User: The target is an HTH HARE-type domain-containing protein from Pirellulaceae, and the binder is a nanobody.

Target sequence: MKKAIHEIAADILSEHKKPMTADEIYGVIVAGGLYEFKAQNPKNVLRNQLRRHSTNVSGAHQASKAIFMMASNGQFTLA

Starting nanobody: EVQLVESGGGVVQPGGSLRLSCAASGFTISLYIMYWYRQAAGIERELIASISNTGSKDYVDSVKGRFTISRDNSENTMYLQMNSLRAEDTGLYYCAALVVDRRTRKPRFYWGQGTLVTVSS

Structure prediction before any mutation:
Amino acid sequence: MKKAIHEIAADILSEHKKPMTADEIYGVIVAGGLYEFKAQNPKNVLRNQLRRHSTNVSGAHQASKAIFMMASNGQFTLA
Amino acid sequence: EVQLVESGGGVVQPGGSLRLSCAASGFTISLYIMYWYRQAAGIERELIASISNTGSKDYVDSVKGRFTISRDNSENTMYLQMNSLRAEDTGLYYCAALVVDRRTRKPRFYWGQGTLVTVSS
Repeated sequence: MKKAIHEIAADILSEHKKPMTADEIYGVIVAGGLYEFKAQNPKNVLRNQLRRHSTNVSGAHQASKAIFMMASNGQFTLA
Repeated sequence: EVQLVESGGGVVQPGGSLRLSCAASGFTISLYIMYWYRQAAGIERELIASISNTGSKDYVDSVKGRFTISRDNSENTMYLQMNSLRAEDTGLYYCAALVVDRRTRKPRFYWGQGTLVTVSS
């Protein structure tokens, strides 16, 4: 079973242990072949999923555990 | 297979300069985030500088304006230029990288063995 993109991002953040931007996370995913993007704008897919699973972003997904926090400078960490 | 080898450490007087090198093999440094950490005796390793896969650089406050991270992608080598060195900069300096192991498809943090910097009067 392939992991969801937000789970892959969580693995990267867990290993990094420091805040990361969506662009940085995206670069690691692409360099490592961790996810097969099929969308026209794959960075936006990642960015939207990071925001959707963040505790401190308006419109964050309420039905699942929020697993990220987004800093004011646009960096993400694990919650 | 992934290896990081630091060099350039040594003994220097306060106010002096050193340039550290981190030669990488087994991956392309421009595709990943590269880091410098330091460790003083009895203290946990401290991240001091990073250069992202997008080229963005970041530093902790204690080294801003004195240290410069850079990389030479053609040599697959990262550098740390350290100026205006202080006694508190003494420690073991490690380069590190977050690299995806293509066999397991998991991100892993890799470390060099470190290069010692001693700043003493």

What is the site like?

Advisor: It spans helices and adjoining loops, mixing acidic D11, E15 and E24 with H16, K18 and nonpolar I12, V28, A31 and L34. The nanobody's CDR1 lies against target A31, E24 and H16, CDR2 meets E24, and CDR3 reaches from D11 across to L34. Numbering is sequential along each chain, rather than by an antibody scheme. Every structure and verdict on binding here comes from calculation, not experiment.

User: What does D58→S do to the nanobody?

Advisor: It leaves predicted binding about the same, so the starting design remains the current lead. Neither aspartate nor serine at this CDR2 position keeps a steady contact with the target.

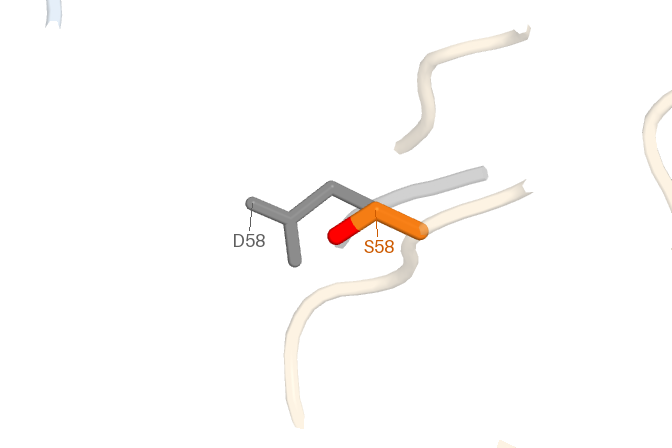
D58→S, with the old side chain gray and the new one orange; target residues, blue in these close-ups, are too distant to appear here. In every panel, a dashed line is a polar contact in that particular model; only those that persist from model to model count as bonds in the text.

User: What about Y32→W + K106→R?

Advisor: This mutant is superior by the score and becomes the current lead. In CDR1, tyrosine rests against target A31, while the larger tryptophan also reaches V28. In CDR3, lysine has no lasting contact, whereas arginine forms a salt bridge with target D11, albeit near the like-charged K3. Either broader nonpolar contact or charge pairing could contribute, and this mutant cannot separate them.

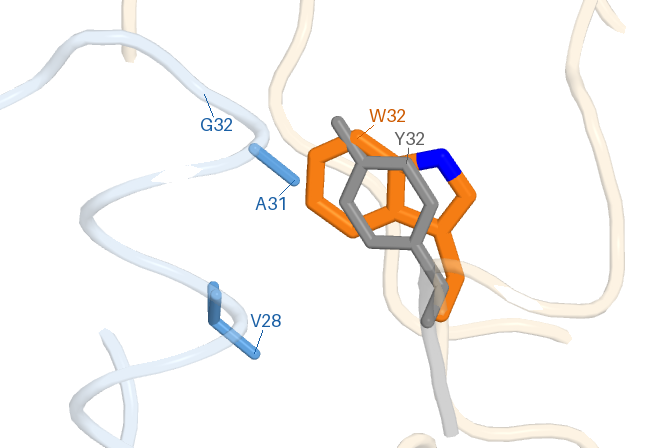
Y32→W beside target V28, A31 and G32.

User: How does N53→H fare?

Advisor: It is predicted to impair binding and is dropped. The CDR2 asparagine hydrogen-bonds to the backbone of target E24, and the histidine mutant cannot be placed reliably. A ring may be unable to reproduce the small amide's bonding geometry.

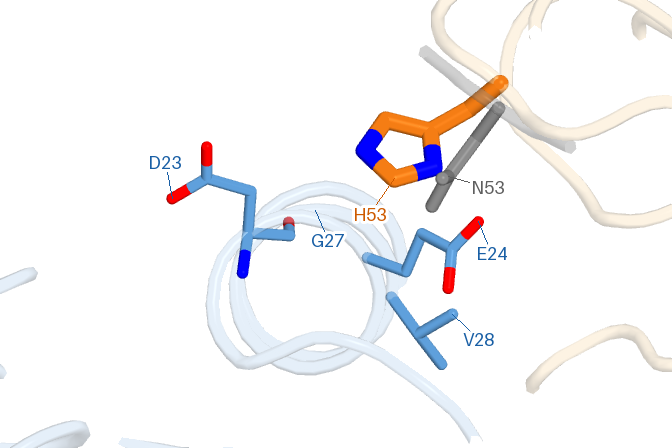
N53→H laid onto the earlier design's pose, near target D23, E24, G27 and V28.

User: And S30→G?

Advisor: The prediction is essentially unchanged, so serine stays. Neither residue at this CDR1 position engages the target steadily. Binder F109 gains contact with target E15, without evident benefit.

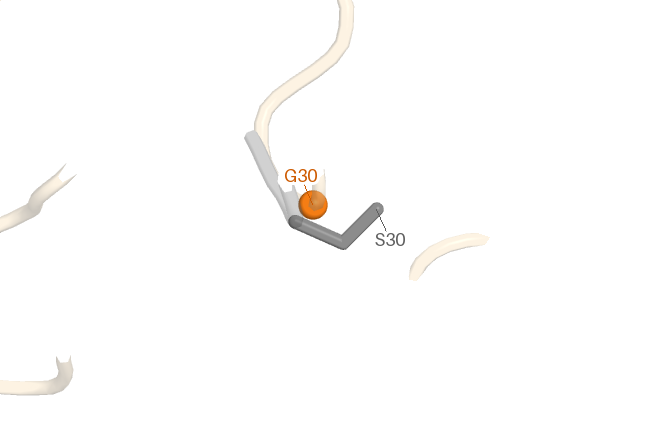
S30→G, with no target residue near enough to draw.

User: What happens with S52→M + L98→V?

Advisor: The pair gives a large predicted loss and is not kept. In the current lead, CDR2's S52 hydrogen-bonds to target E24, and CDR3's L98 lies against E15 and H16. The mutant has no dependable modelled arrangement. Methionine replaces a hydroxyl with bulk and valine shortens a nonpolar side chain, but this result cannot assign blame to either.

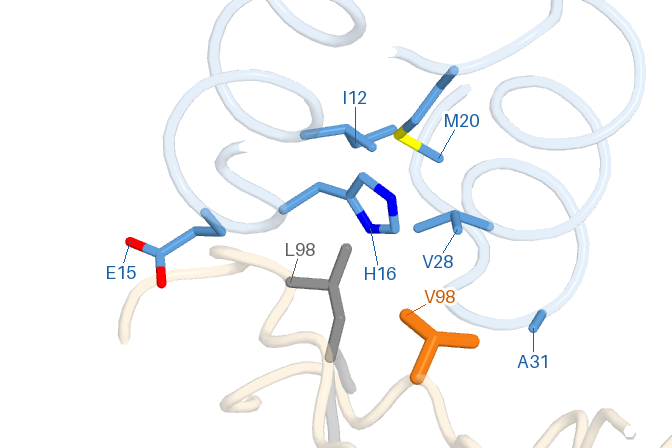
L98→V among target I12, E15, H16, M20, V28 and A31.

User: What does V100→E do?

Advisor: It is expected to reduce affinity sharply, so valine stays. This CDR3 residue nestles against target G32 and L34, and with glutamate the nanobody's placement becomes uncertain. A longer, charged side chain probably suits this nonpolar spot poorly.

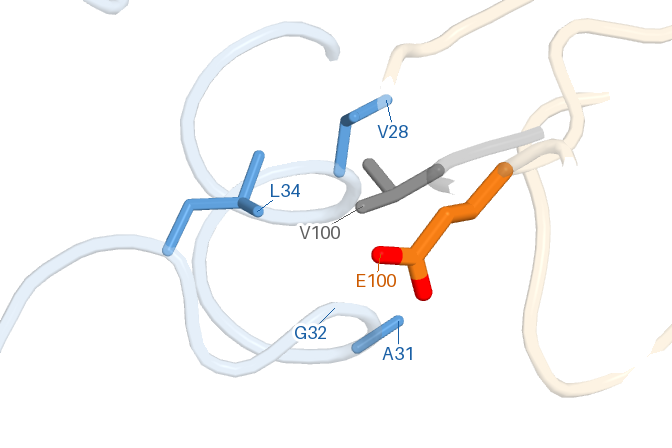
V100→E near target V28, A31, G32 and L34.

User: How about D58→N?

Advisor: It is level by the score and is not adopted. In the current lead's model, D58 forms a salt bridge with target K18. Asparagine loses it, while binder L31 and N53 pick up contacts with target A31 and E24, respectively. The bridge appears dispensable.

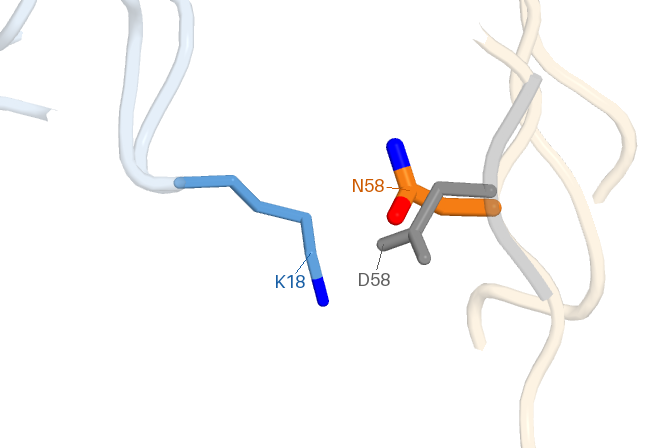
D58→N beside target K18.

User: And N53→P?

Advisor: This mutant is inferior by the score, and the current lead stands. Proline cannot donate asparagine's hydrogen bond to the target E24 backbone, and no trustworthy bound arrangement emerges. As with histidine, losing that bond may matter, and proline could also distort CDR2.

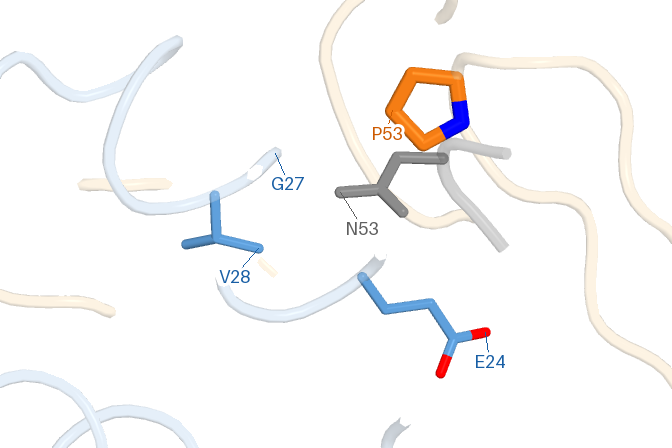
N53→P near target E24, G27 and V28.

User: What comes of F109→L?

Advisor: It is predicted to improve binding, and joins W32 and R106 in the current lead. Both phenylalanine and the smaller leucine at this CDR3 position only graze target E15, so the contacts do not explain the gain.

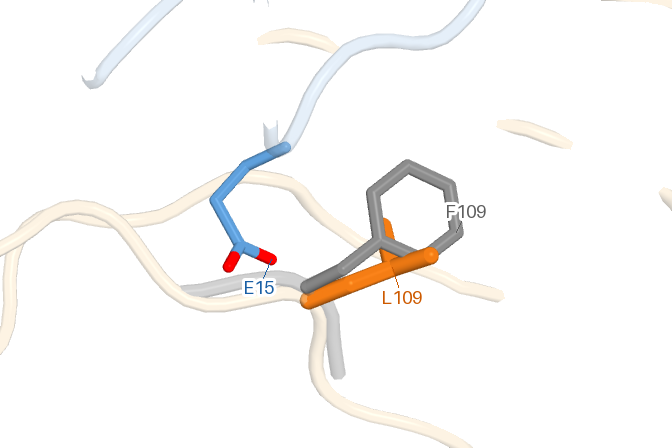
F109→L beside target E15.

User: What about N53→E + D58→Y?

Advisor: Together they are expected to reduce affinity greatly, and both are dropped. They replace the CDR2 residues that bond to the target E24 backbone and pair with K18, leaving the binding mode unresolved. Glutamate near an acidic stretch is a plausible cause, though tyrosine's share is unknown.

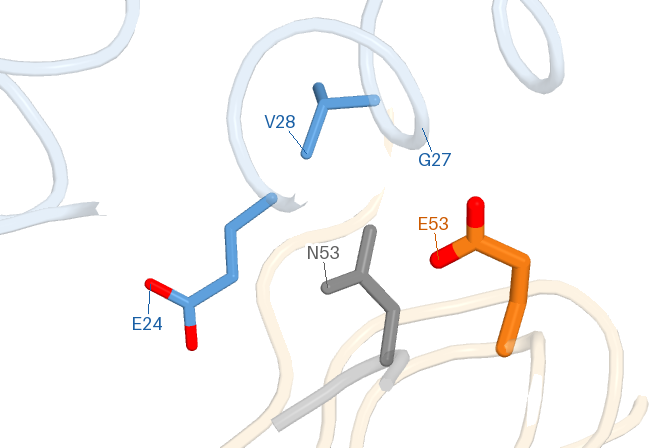
N53→E near target E24, G27 and V28.

User: How does S52→D fare?

Advisor: It brings a large predicted loss, so serine stays. Aspartate still touches target E24, but puts a negative charge where serine offers a hydrogen bond. Binder N53 also loses its bond to the E24 backbone, and T54 parts from target D23 and E24. Repulsion probably unsettles CDR2, and new contacts with target G27, V28 and G32 do not compensate.

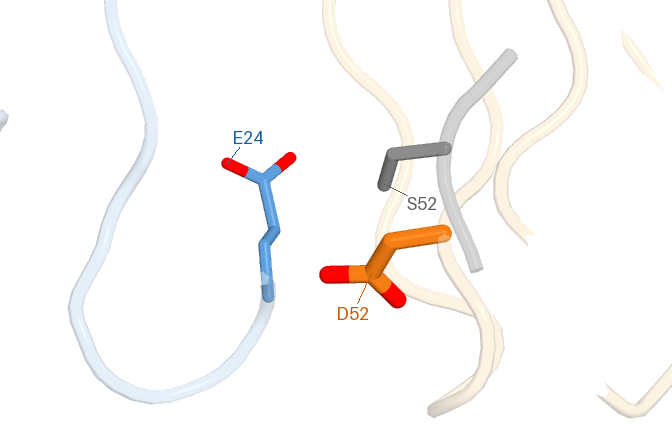
S52→D beside target E24.

User: And N53→E by itself?

Advisor: It is far inferior by the score and is discarded. With asparagine's link to the target E24 backbone removed, the complex again cannot be modelled with confidence. This mutation thus suffices for a large loss without D58→Y. Its charge, near target D23 and E24, may explain why it fares worse than histidine or proline.

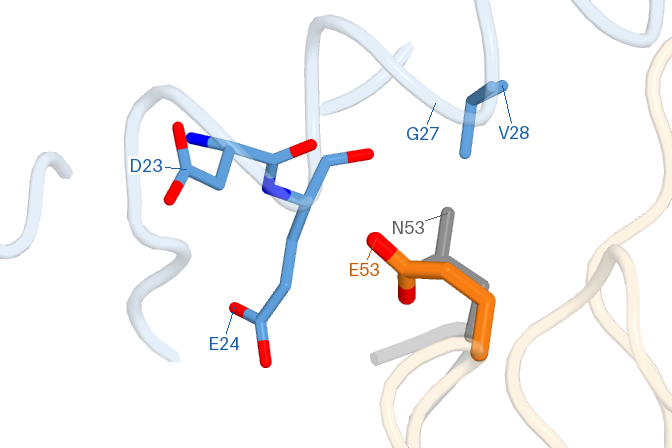
N53→E laid onto the earlier design's pose, near target D23, E24, G27 and V28.

User: What does P107→L do?

Advisor: Predicted binding holds about steady, and proline is retained. In CDR3, proline sits against target D11, I12 and E15, while leucine keeps I12 and E15. Binder W32 shifts from target V28 to G32, N53 adds contact with E24, and R106 moves clear of K3. These small changes may offset one another.

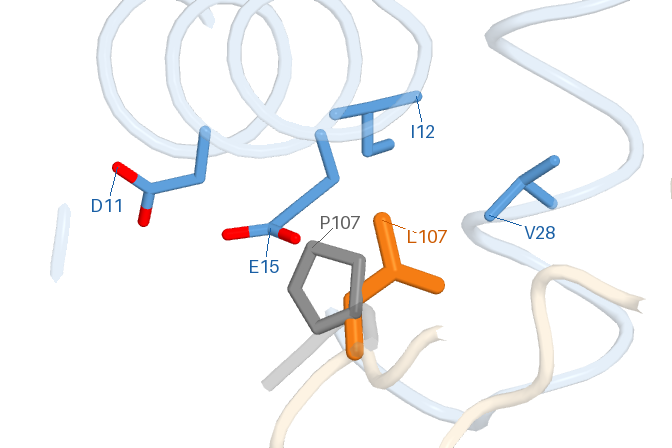
P107→L among target D11, I12, E15 and V28.

User: What happens with S52→D + R105→K?

Advisor: The combination is predicted to impair binding and is not kept. Aspartate again faces target E24, and binder T54 loses its contacts. In CDR3, arginine's hydrogen bond to the target G33 backbone gives way to lysine's bond to the G32 backbone and contact with L34. The loss is milder than with S52→D alone, so lysine may compensate partly.

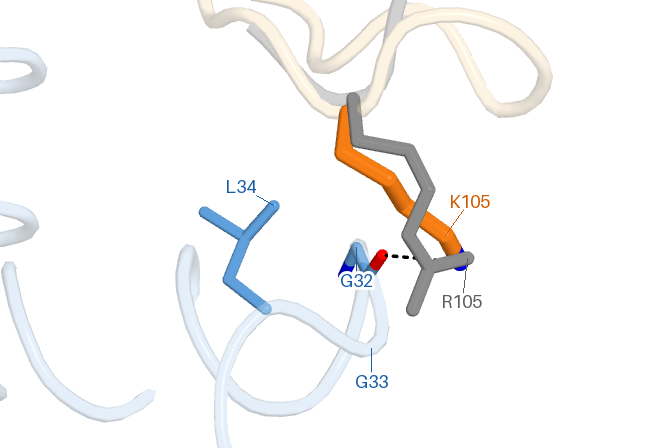
R105→K beside target G32, G33 and L34.

User: How about R105→F + R106→W?

Advisor: The result is a predicted loss, so both arginines stay. Phenylalanine touches target L34 but gives up the hydrogen bond to the G33 backbone. Tryptophan lies against D11 and hydrogen-bonds to E15, removing both the D11 salt bridge and the like charge near K3. The new contacts apparently do not repay the old, but either mutation could be responsible.

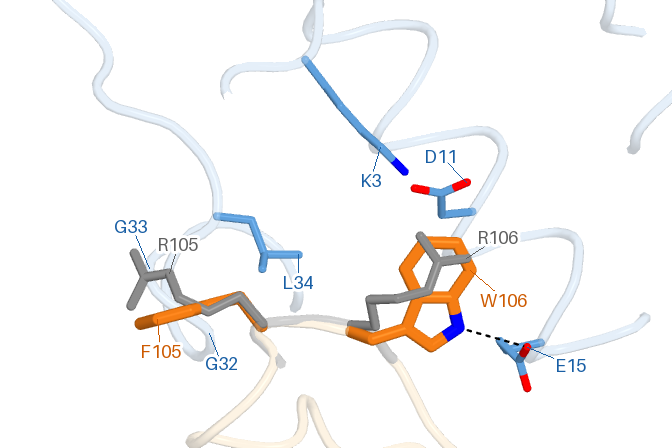
R105→F + R106→W with target K3, D11, E15, G32, G33 and L34.

User: And R106→S?

Advisor: Expected affinity is about the same, and the current lead is unchanged. Serine makes no lasting contact, shedding both the attraction to target D11 and the repulsion from K3. Those effects may roughly cancel, which suggests that losing the salt bridge does not itself explain the aromatic pair's result.

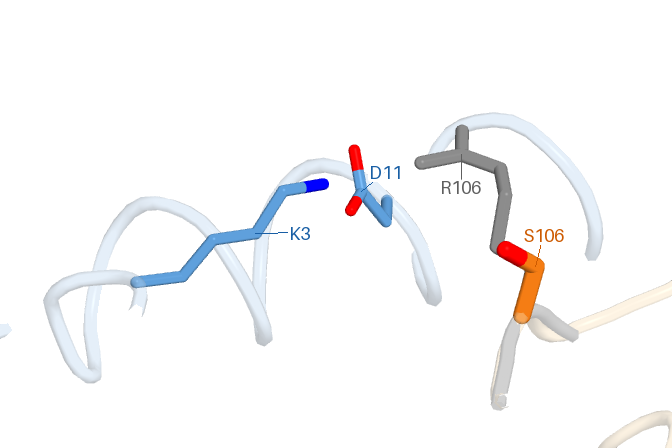
R106→S near target K3 and D11.

User: What does the reversion W32→Y do?

Advisor: It is expected to reduce affinity, so tryptophan stays. Tyrosine touches target A31 and hydrogen-bonds to its backbone, but no longer reaches V28. Binder I33 gains contact with target E24, while S52 loses its hydrogen bond and T54 its contact there. This isolates a contribution from tryptophan, plausibly through its broader nonpolar face.

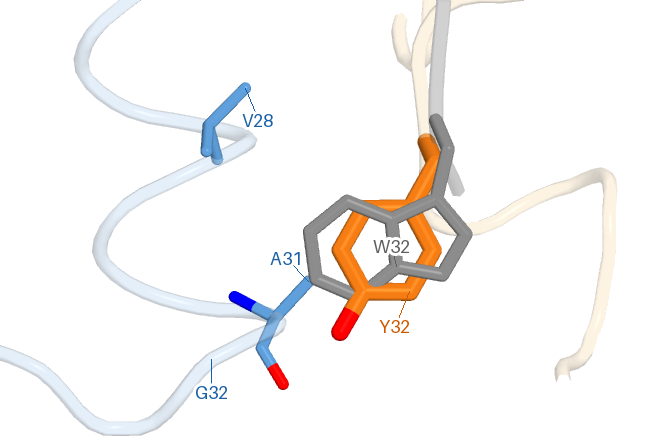
W32→Y beside target V28, A31 and G32.

User: How does V100→W fare?

Advisor: It is predicted to impair binding severely and is dropped. Valine fits against target G32 and L34, whereas the tryptophan mutant finds no convincing placement. Since glutamate also fares badly, this spot probably needs a compact side chain, and nonpolar character alone is not enough.

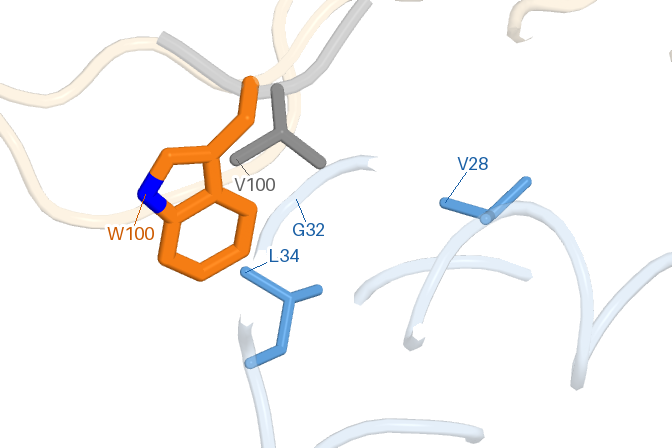
V100→W near target V28, G32 and L34.

User: And L98→V by itself?

Advisor: It is expected to enhance affinity greatly and enters the current lead. Leucine here touches only target E15, while valine meets both E15 and H16. Binder L31 and N53 gain contacts with target A31 and E24, respectively, although Y35 loses its hydrogen bond and contact with H16, and framework L47 leaves K18. The shorter side chain may let the nanobody settle more favorably. That casts suspicion on methionine in S52→M + L98→V, though that mutant also still has F109.

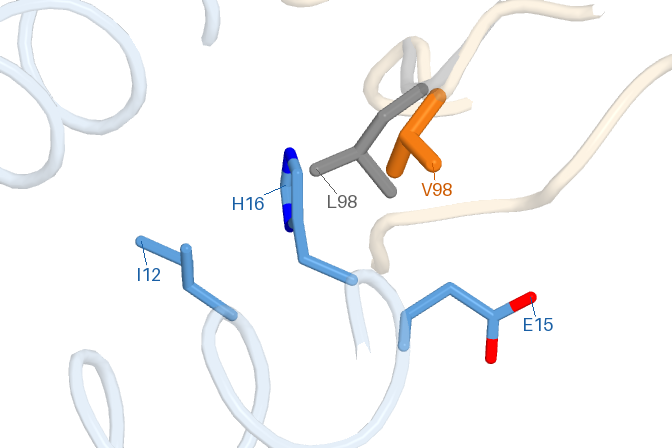
L98→V beside target I12, E15 and H16.

User: Which design is best overall?

Advisor: The one carrying Y32→W + L98→V + K106→R + F109→L. It is far superior to the start by the score, and its interface is predicted with confidence.

Final nanobody: EVQLVESGGGVVQPGGSLRLSCAASGFTISLWIMYWYRQAAGIERELIASISNTGSKDYVDSVKGRFTISRDNSENTMYLQMNSLRAEDTGLYYCAAVVVDRRTRRPRLYWGQGTLVTVSS

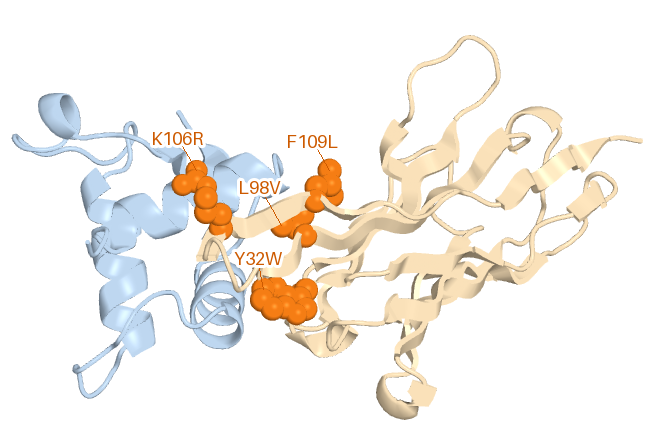
The whole final complex, with the target pale blue, the binder pale orange and the side chains that differ from the start as orange spheres.

User: What does this target want from a binder?

Advisor: The predictions favor small, neutral hydrogen-bonding residues facing target E24: binder S52 for its side chain and N53 for its backbone. They favor a broad aromatic at binder position 32, with tryptophan spanning target V28 and A31. In CDR3 they prefer compact nonpolar residues, V98 against target E15 and H16 and V100 against G32 and L34. Leucine is preferred to phenylalanine at 109, for reasons the contacts leave open.

Binder positions 30, 58, 106 and 107 tolerate the single mutations tried, and the salt bridges to target K18 and D11 seem to add little. The predictions argue against acidic residues at binder positions 52, 53 and 100, histidine or proline at 53, tryptophan at 100, and replacing both R105 and R106 with aromatics.